# A helical minibinder on a phasin domain

The surface covered by this binder is a long stretch of helices, where aliphatic and aromatic side chains mingle with serines, threonines and amides. It belongs to a phasin domain-containing protein from Rhodospirillaceae. The 69-residue minibinder meets it with two helices and the loop between them.

Target sequence: MTVQNFDQIVAFSKENVEALVKSGSLAVKGLEELTKAYTTLANQSIEQTSSAVKALTSAKNPGEFQSIYGDLAKSNFEALFSESRKIQELANSVVTSSFAPLNARVQALSGIFKAA

Starting binder: NPKEEEIKEALLELAEELIKPMKEILKPVLKSGPPFGSQSIVVIINALKFYVLQTVYYKYKYLVKKAKN

Here is the predicted structure of the unmutated complex.
Amino acid sequence: MTVQNFDQIVAFSKENVEALVKSGSLAVKGLEELTKAYTTLANQSIEQTSSAVKALTSAKNPGEFQSIYGDLAKSNFEALFSESRKIQELANSVVTSSFAPLNARVQALSGIFKAA
Amino acid sequence: NPKEEEIKEALLELAEELIKPMKEILKPVLKSGPPFGSQSIVVIINALKFYVLQTVYYKYKYLVKKAKN
């Protein structure tokens, strides 16, 4: 151990504990944002499904029904990719934000090794 | 056309029957831990949307065929 003073070890450990607490706080806030995003997506999807059925019932003949169904199926398939990307980006942001204080402590540890 | 209105009403009733359980399926999935299941939730939501649309589509084709007889 390159740190030779007990007070320096205690201060270093205290900073690590503070980083863990901050990381946990950011993780809780990030999970709340993800839960809100999922809830919003679920509610929007229910409304979109109801609206899609109403659009199908407005068809005047089987050809128009088939055309509307095809458009809705295509839109639903495209939404799968868009929604998947948006949720993945939010999840990655939560992970990155919650680990940032811990990464700073890892870099501080590396600096101690190099200074020795 | 009274046949068309009967078909529309039947499709709307079927949609209500399918959307209600969709809400109940989504409740526990939303509670179970979003960070590690985020893609599963999106897939489940979209699978339910396709299921409703496909079920309504087949019901429509059946009802139209039956109305011709």

All structures and effects on binding described here are computer predictions, not measurements. Each variant is made from the incumbent, the best design so far, and compared with it. Changes always refer to binder residues.

## 1. Q39D and V42E

Q39D with V42E gives a poorer predicted binder. In the incumbent, both residues lie early in the second helix: Q39 hydrogen-bonds to target S84 and Q88, while V42 rests on target E83, S84 and I87. The variant cannot be placed reliably on the target. Two new carboxylates near target E83 may be repelled, though neither change is tested alone.

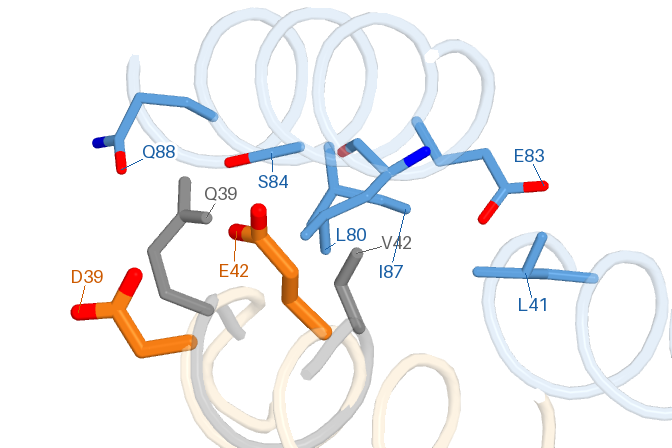
Q39D and V42E, overlaid on the incumbent's pose near target E83, S84, I87 and Q88, with old side chains gray, new ones orange and target residues blue. The close-ups each come from a single predicted structure, whose polar contacts are dashed; some don't hold up in repeat predictions, and the text doesn't count them.

## 2. I41V and K49Q

Together, I41V and K49Q are predicted to impair binding. In the second helix, binder I41 touches target Y38, and K49 lies against target S45 and N76, hydrogen-bonding to Q48 and N76. The variant's binding mode is uncertain. Either the shorter hydrophobe or the lost positive charge could be responsible.

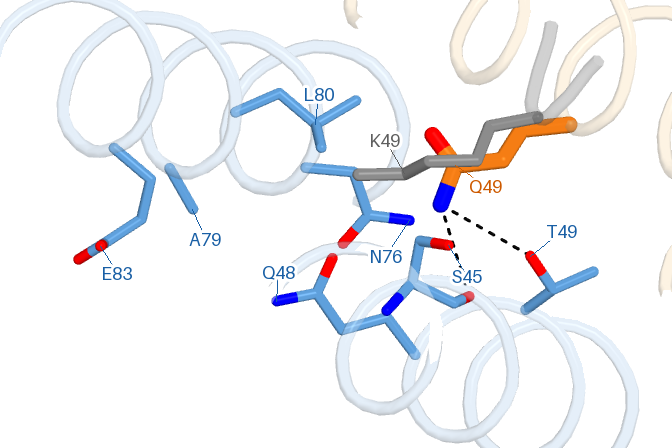
K49Q among target S45, Q48, T49 and N76.

## 3. M22E

M22E makes a poorer predicted binder. The methionine, in the binder's first helix, leans on target I46; with glutamate, no dependable complex emerges. A carboxylate is costly to strip of water, and an isoleucine neighbour probably offers nothing in return.

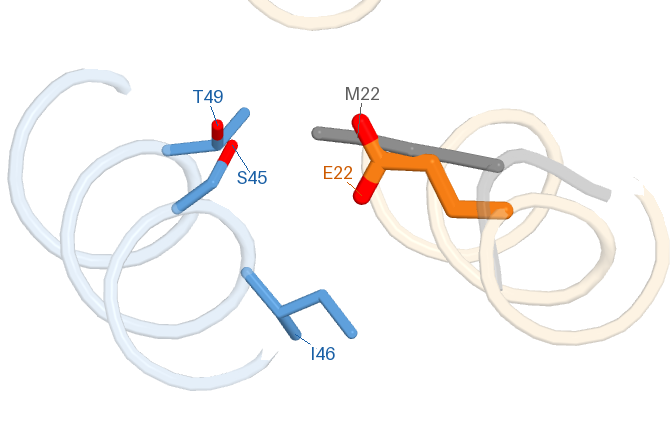
M22E beside target S45, I46 and T49.

## 4. K49E

K49E is predicted to impair binding, and leaves the binder's position unsettled. Lysine donates hydrogen bonds to target Q48 and N76, which glutamate can only accept. Glutamine also appears in a poorer variant, so the site may favor lysine's reach and positive charge.

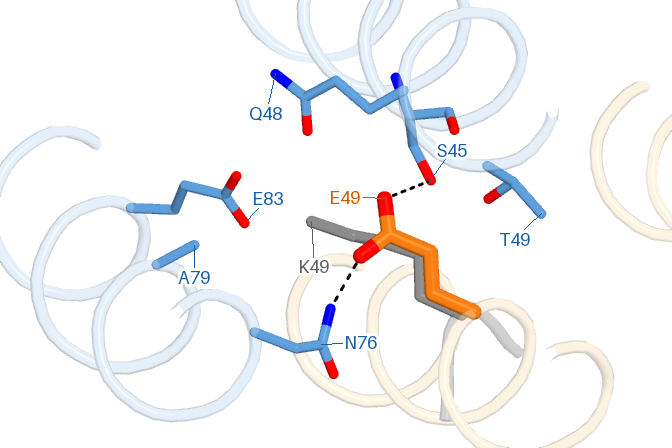
K49E near target Q48, N76 and E83.

## 5. V42K and Y60L

The variant carrying V42K and Y60L is a far poorer predicted binder, with no trustworthy pose. It alters both ends of the second helix, putting a long, charged side chain where valine meets target I87 and removing the ring that lies on target P62 and F65. The two effects cannot be separated.

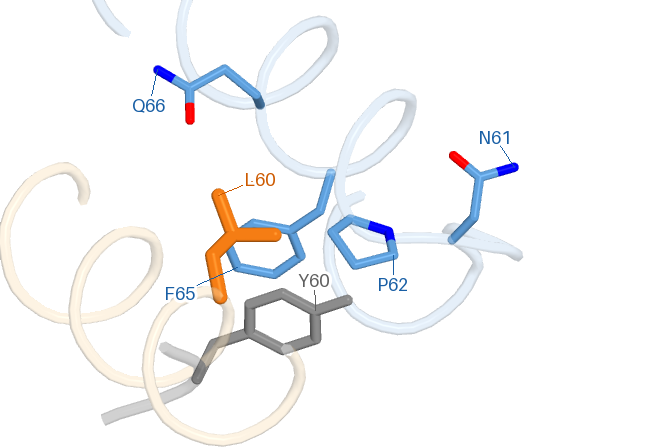
Y60L, overlaid on the incumbent's pose near target N61, P62, F65 and Q66.

## 6. K8H and S38L

Combining K8H and S38L is predicted to impair binding. K8, in the binder's first helix, lies against target T57 and hydrogen-bonds to its backbone, while binder S38, in the loop, touches target Y38. The new complex is too uncertain to interpret. Histidine may lack lysine's reach, or leucine may suit the loop poorly.

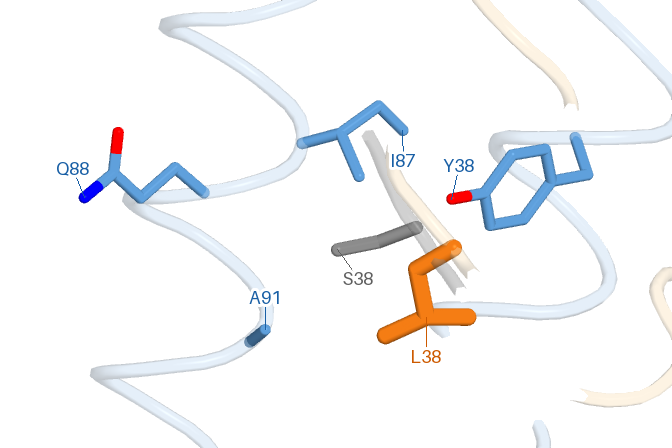
S38L near target Y38, I87, Q88 and A91.

## 7. Q39N and Y57R

Q39N with Y57R yields a better predicted binder, the new incumbent. The shorter amide keeps the hydrogen bond to target Q88 but now only rests against S84. Late in the second helix, arginine retains tyrosine's contacts with target F65 and Y69 and its hydrogen bond to Q66. Binder Q54 also gains a hydrogen bond to target Y69. Arginine's flat, cationic tip may suit these aromatic neighbours, but the gain belongs to the pair.

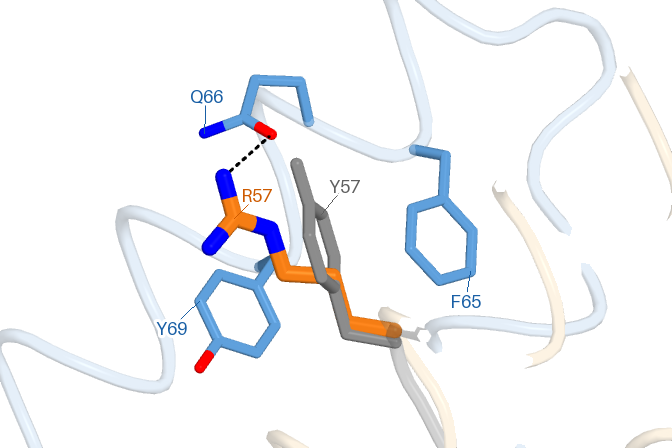
Y57R beside target F65, Q66 and Y69.

## 8. V42A

V42A is predicted to impair binding. The incumbent's valine reaches target L41, E83, S84 and I87, whereas alanine keeps only E83 and S84. Both lost partners are hydrophobic, suggesting that valine fills a nonpolar recess. That also fits the poorer variants with glutamate or lysine here.

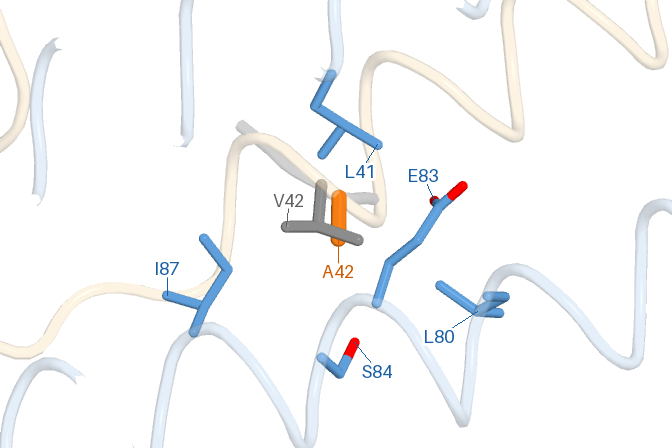
V42A among target L41, E83, S84 and I87.

## 9. E4D and R57K

E4D and R57K leave predicted binding essentially unchanged, and the incumbent stays. In the first helix, E4 only grazes target A59 and K60, and aspartate finds no lasting partner. Binder K57 still lies on target F65 and Y69 but lacks the hydrogen bond to Q66. Contacts of binder I19 with target T49, and binder N39 with target S84, also lapse. None of these interactions appears essential.

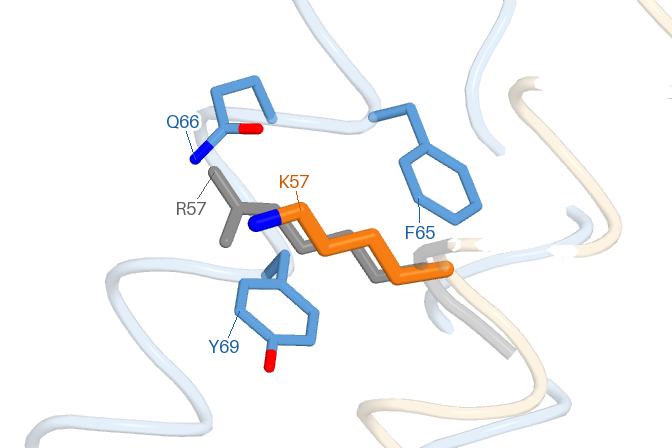
R57K beside target F65, Q66 and Y69.

## 10. K23E and F50G

With K23E and F50G, the design is a far poorer predicted binder and has no well-defined placement. In the incumbent, K23 of the first helix touches target I46, and F50 of the second covers target A73. Glycine removes that cover and tends to destabilize helices, although the charge reversal may contribute too.

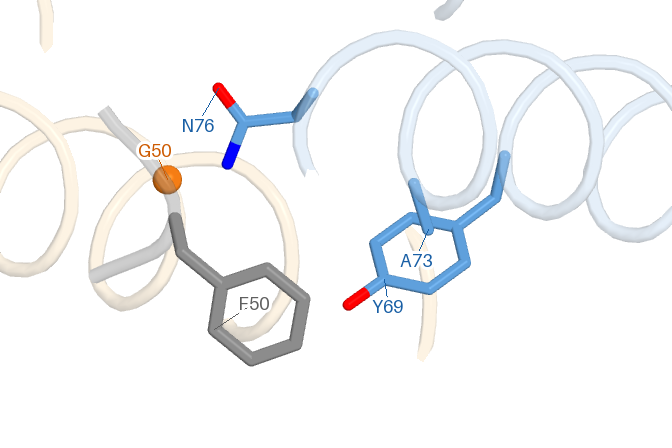
F50G, overlaid on the incumbent's pose near target Y69, A73 and N76.

## 11. S38P

S38P is predicted to improve binding and is carried forward. Proline keeps the backbone hydrogen bond that serine makes to target Y38 in the incumbent, and trades a hydrogen bond to target Q88 for contact with A91. Binder L30 gains target T39, while binder L26 and V42 lose target I46 and S84, respectively. With contacts so mixed, the benefit may come from stiffening the loop just before the second helix.

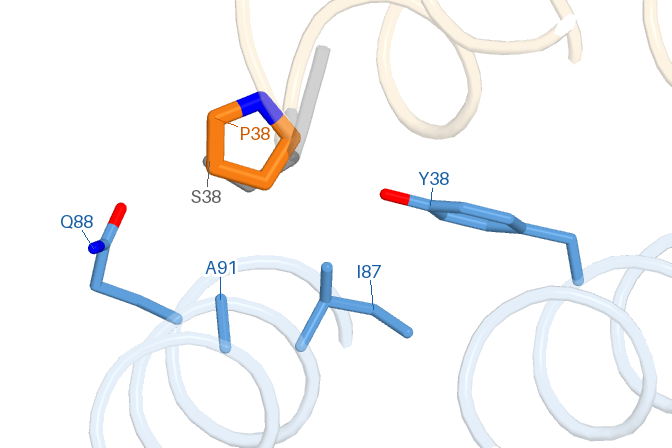
S38P near target Y38, I87, Q88 and A91.

## 12. P34F

P34F produces a poorer predicted binder. The loop proline sits against target Y38, but phenylalanine holds no consistent contact with the target. Proline's constrained backbone may be what keeps this part of the loop in shape.

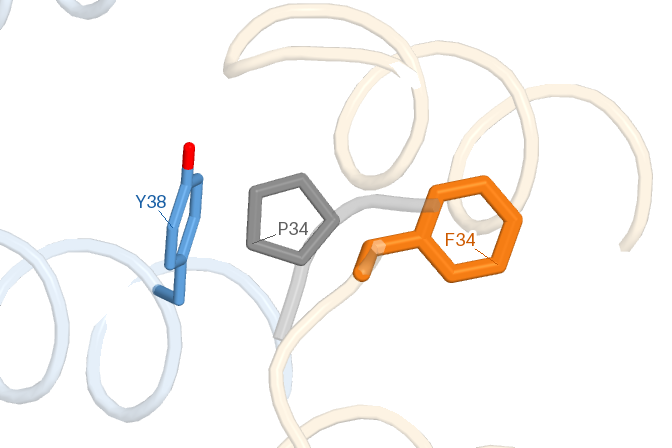
P34F near target Y38.

## 13. N46F and F50M

The combination of N46F and F50M is predicted to improve binding and becomes the incumbent. Binder N46 touches target L80 and hydrogen-bonds to E83; phenylalanine gives up that bond but spreads across target N76, F77 and L80. A helical turn away, methionine keeps F50's contacts with target A73 and N76, though not F77. The ring in effect moves along the helix, plausibly covering more nonpolar surface, but neither change can take sole credit.

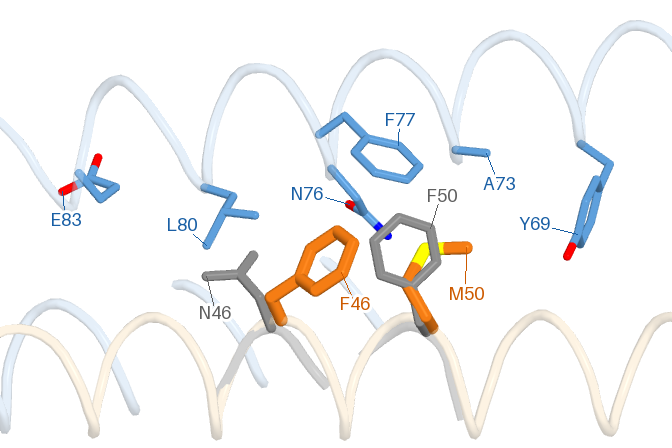
N46F and F50M facing target A73, N76, F77, L80 and E83.

## 14. L11Y

L11Y is a far poorer predicted binder. Both side chains touch target T57 from the first helix, but contacts shift elsewhere. Binder K8 loses target T57, binder L12 loses target K54, and binder R57 loses its hydrogen bond to target Q66, while binder L53 gains target Y69. The bulky ring may disturb how the helices sit, though these shifts do not fully explain so large an effect.

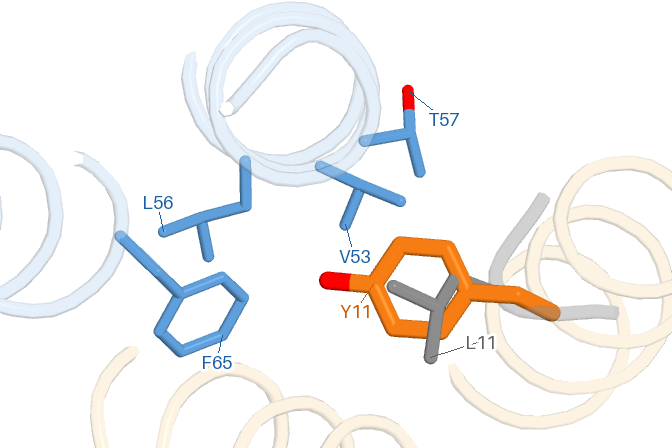
L11Y near target V53, L56, T57 and F65.

## 15. I45L

I45L makes no appreciable difference to predicted binding and is not kept. In the second helix, leucine preserves isoleucine's contacts with target L41 and A42 and adds target S45, while binder Q54 loses its hydrogen bond to target Y69. Either branching pattern seems to fit.

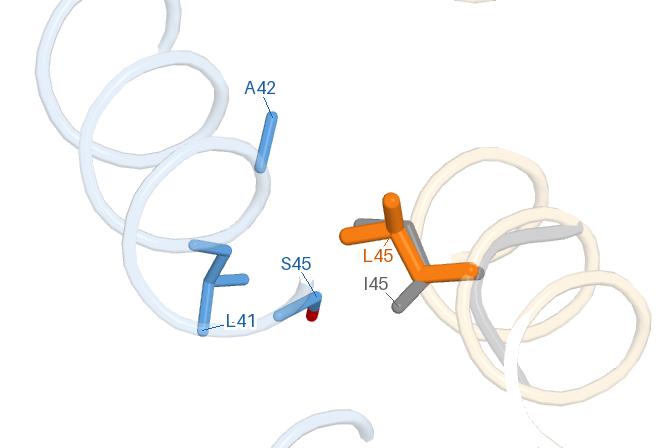
I45L against target L41, A42 and S45.

## 16. A15K

A15K is a better predicted binder and replaces the incumbent. Alanine, in the first helix, touches only target V53. Lysine keeps that contact and extends to target S50, forming a hydrogen bond. Binder M22 and L53 also gain target T49 and Y69, respectively, while binder L12 loses target K54. Lysine probably suits this mixed site by pairing a hydrocarbon stem with a polar tip.

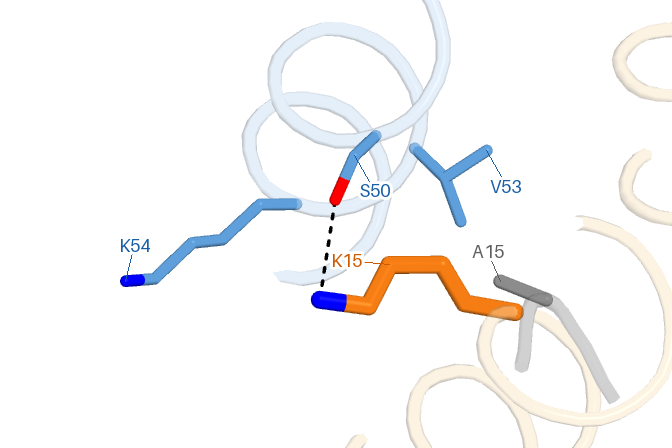
A15K beside target S50, V53 and K54.

## 17. P34F

Made on the current incumbent, P34F is again predicted to impair binding. This time phenylalanine keeps proline's contact with target Y38 and adds target L31. Binder V42 gains target L41 but loses L80, and binder L30 loses target T39. Since the ring fares worse whether or not it touches the target, loop shape is a plausible common cause.

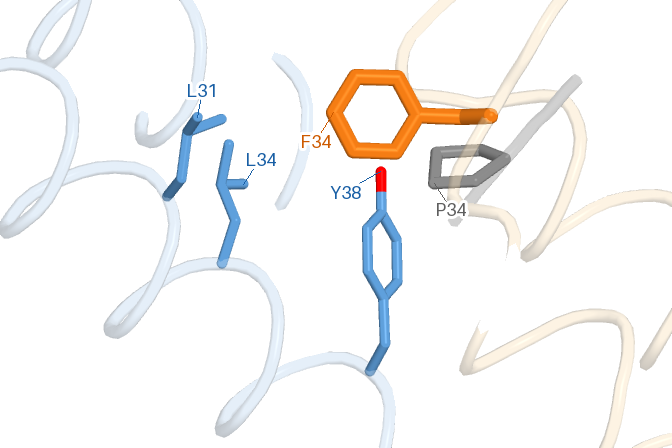
P34F near target L31, L34 and Y38.

## The resulting design

The best design carries A15K, S38P, Q39N, N46F, F50M and Y57R. It is a far better predicted binder than the starting design, and its interface is modelled with confidence.

Final binder: NPKEEEIKEALLELKEELIKPMKEILKPVLKSGPPFGPNSIVVIIFALKMYVLQTVRYKYKYLVKKAKN

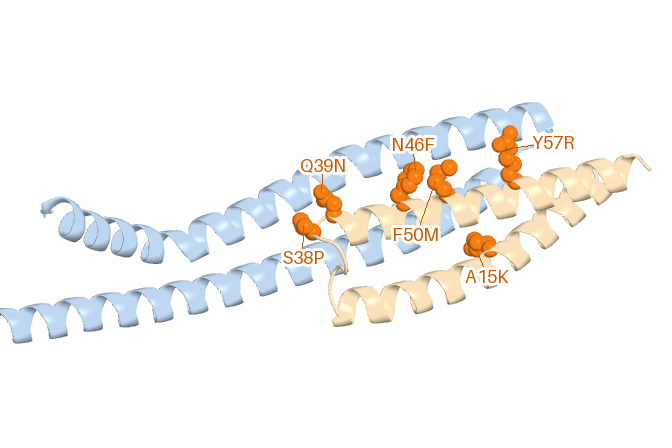
The final complex, with the target pale blue, the binder pale orange and side chains that differ from the start as orange spheres.

## What the target wants

Along the binder's first helix, the predictions favor leucine at 11 against target T57, lysine at 15 spanning target S50 and V53, and nonpolar methionine at 22 on target I46. In the loop they favor prolines at 34 and 38, probably for their rigidity.

On the second helix, they favor valine at 42 near target I87, isoleucine or leucine at 45, and lysine at 49 beside target Q48 and N76. Phenylalanine at 46 and methionine at 50, supported only as a pair, cover the target between A73 and L80. Asparagine at 39 and arginine at 57 are likewise favored together, engaging target Q88 and the F65–Y69 patch, and lysine appears tolerable at 57.

The predictions argue against glutamate at binder positions 22 and 49, alanine at 42, tyrosine at 11 and phenylalanine at 34. Charge at 42, glycine at 50 and leucine at 60 are also suspect, although each is tested only alongside another change.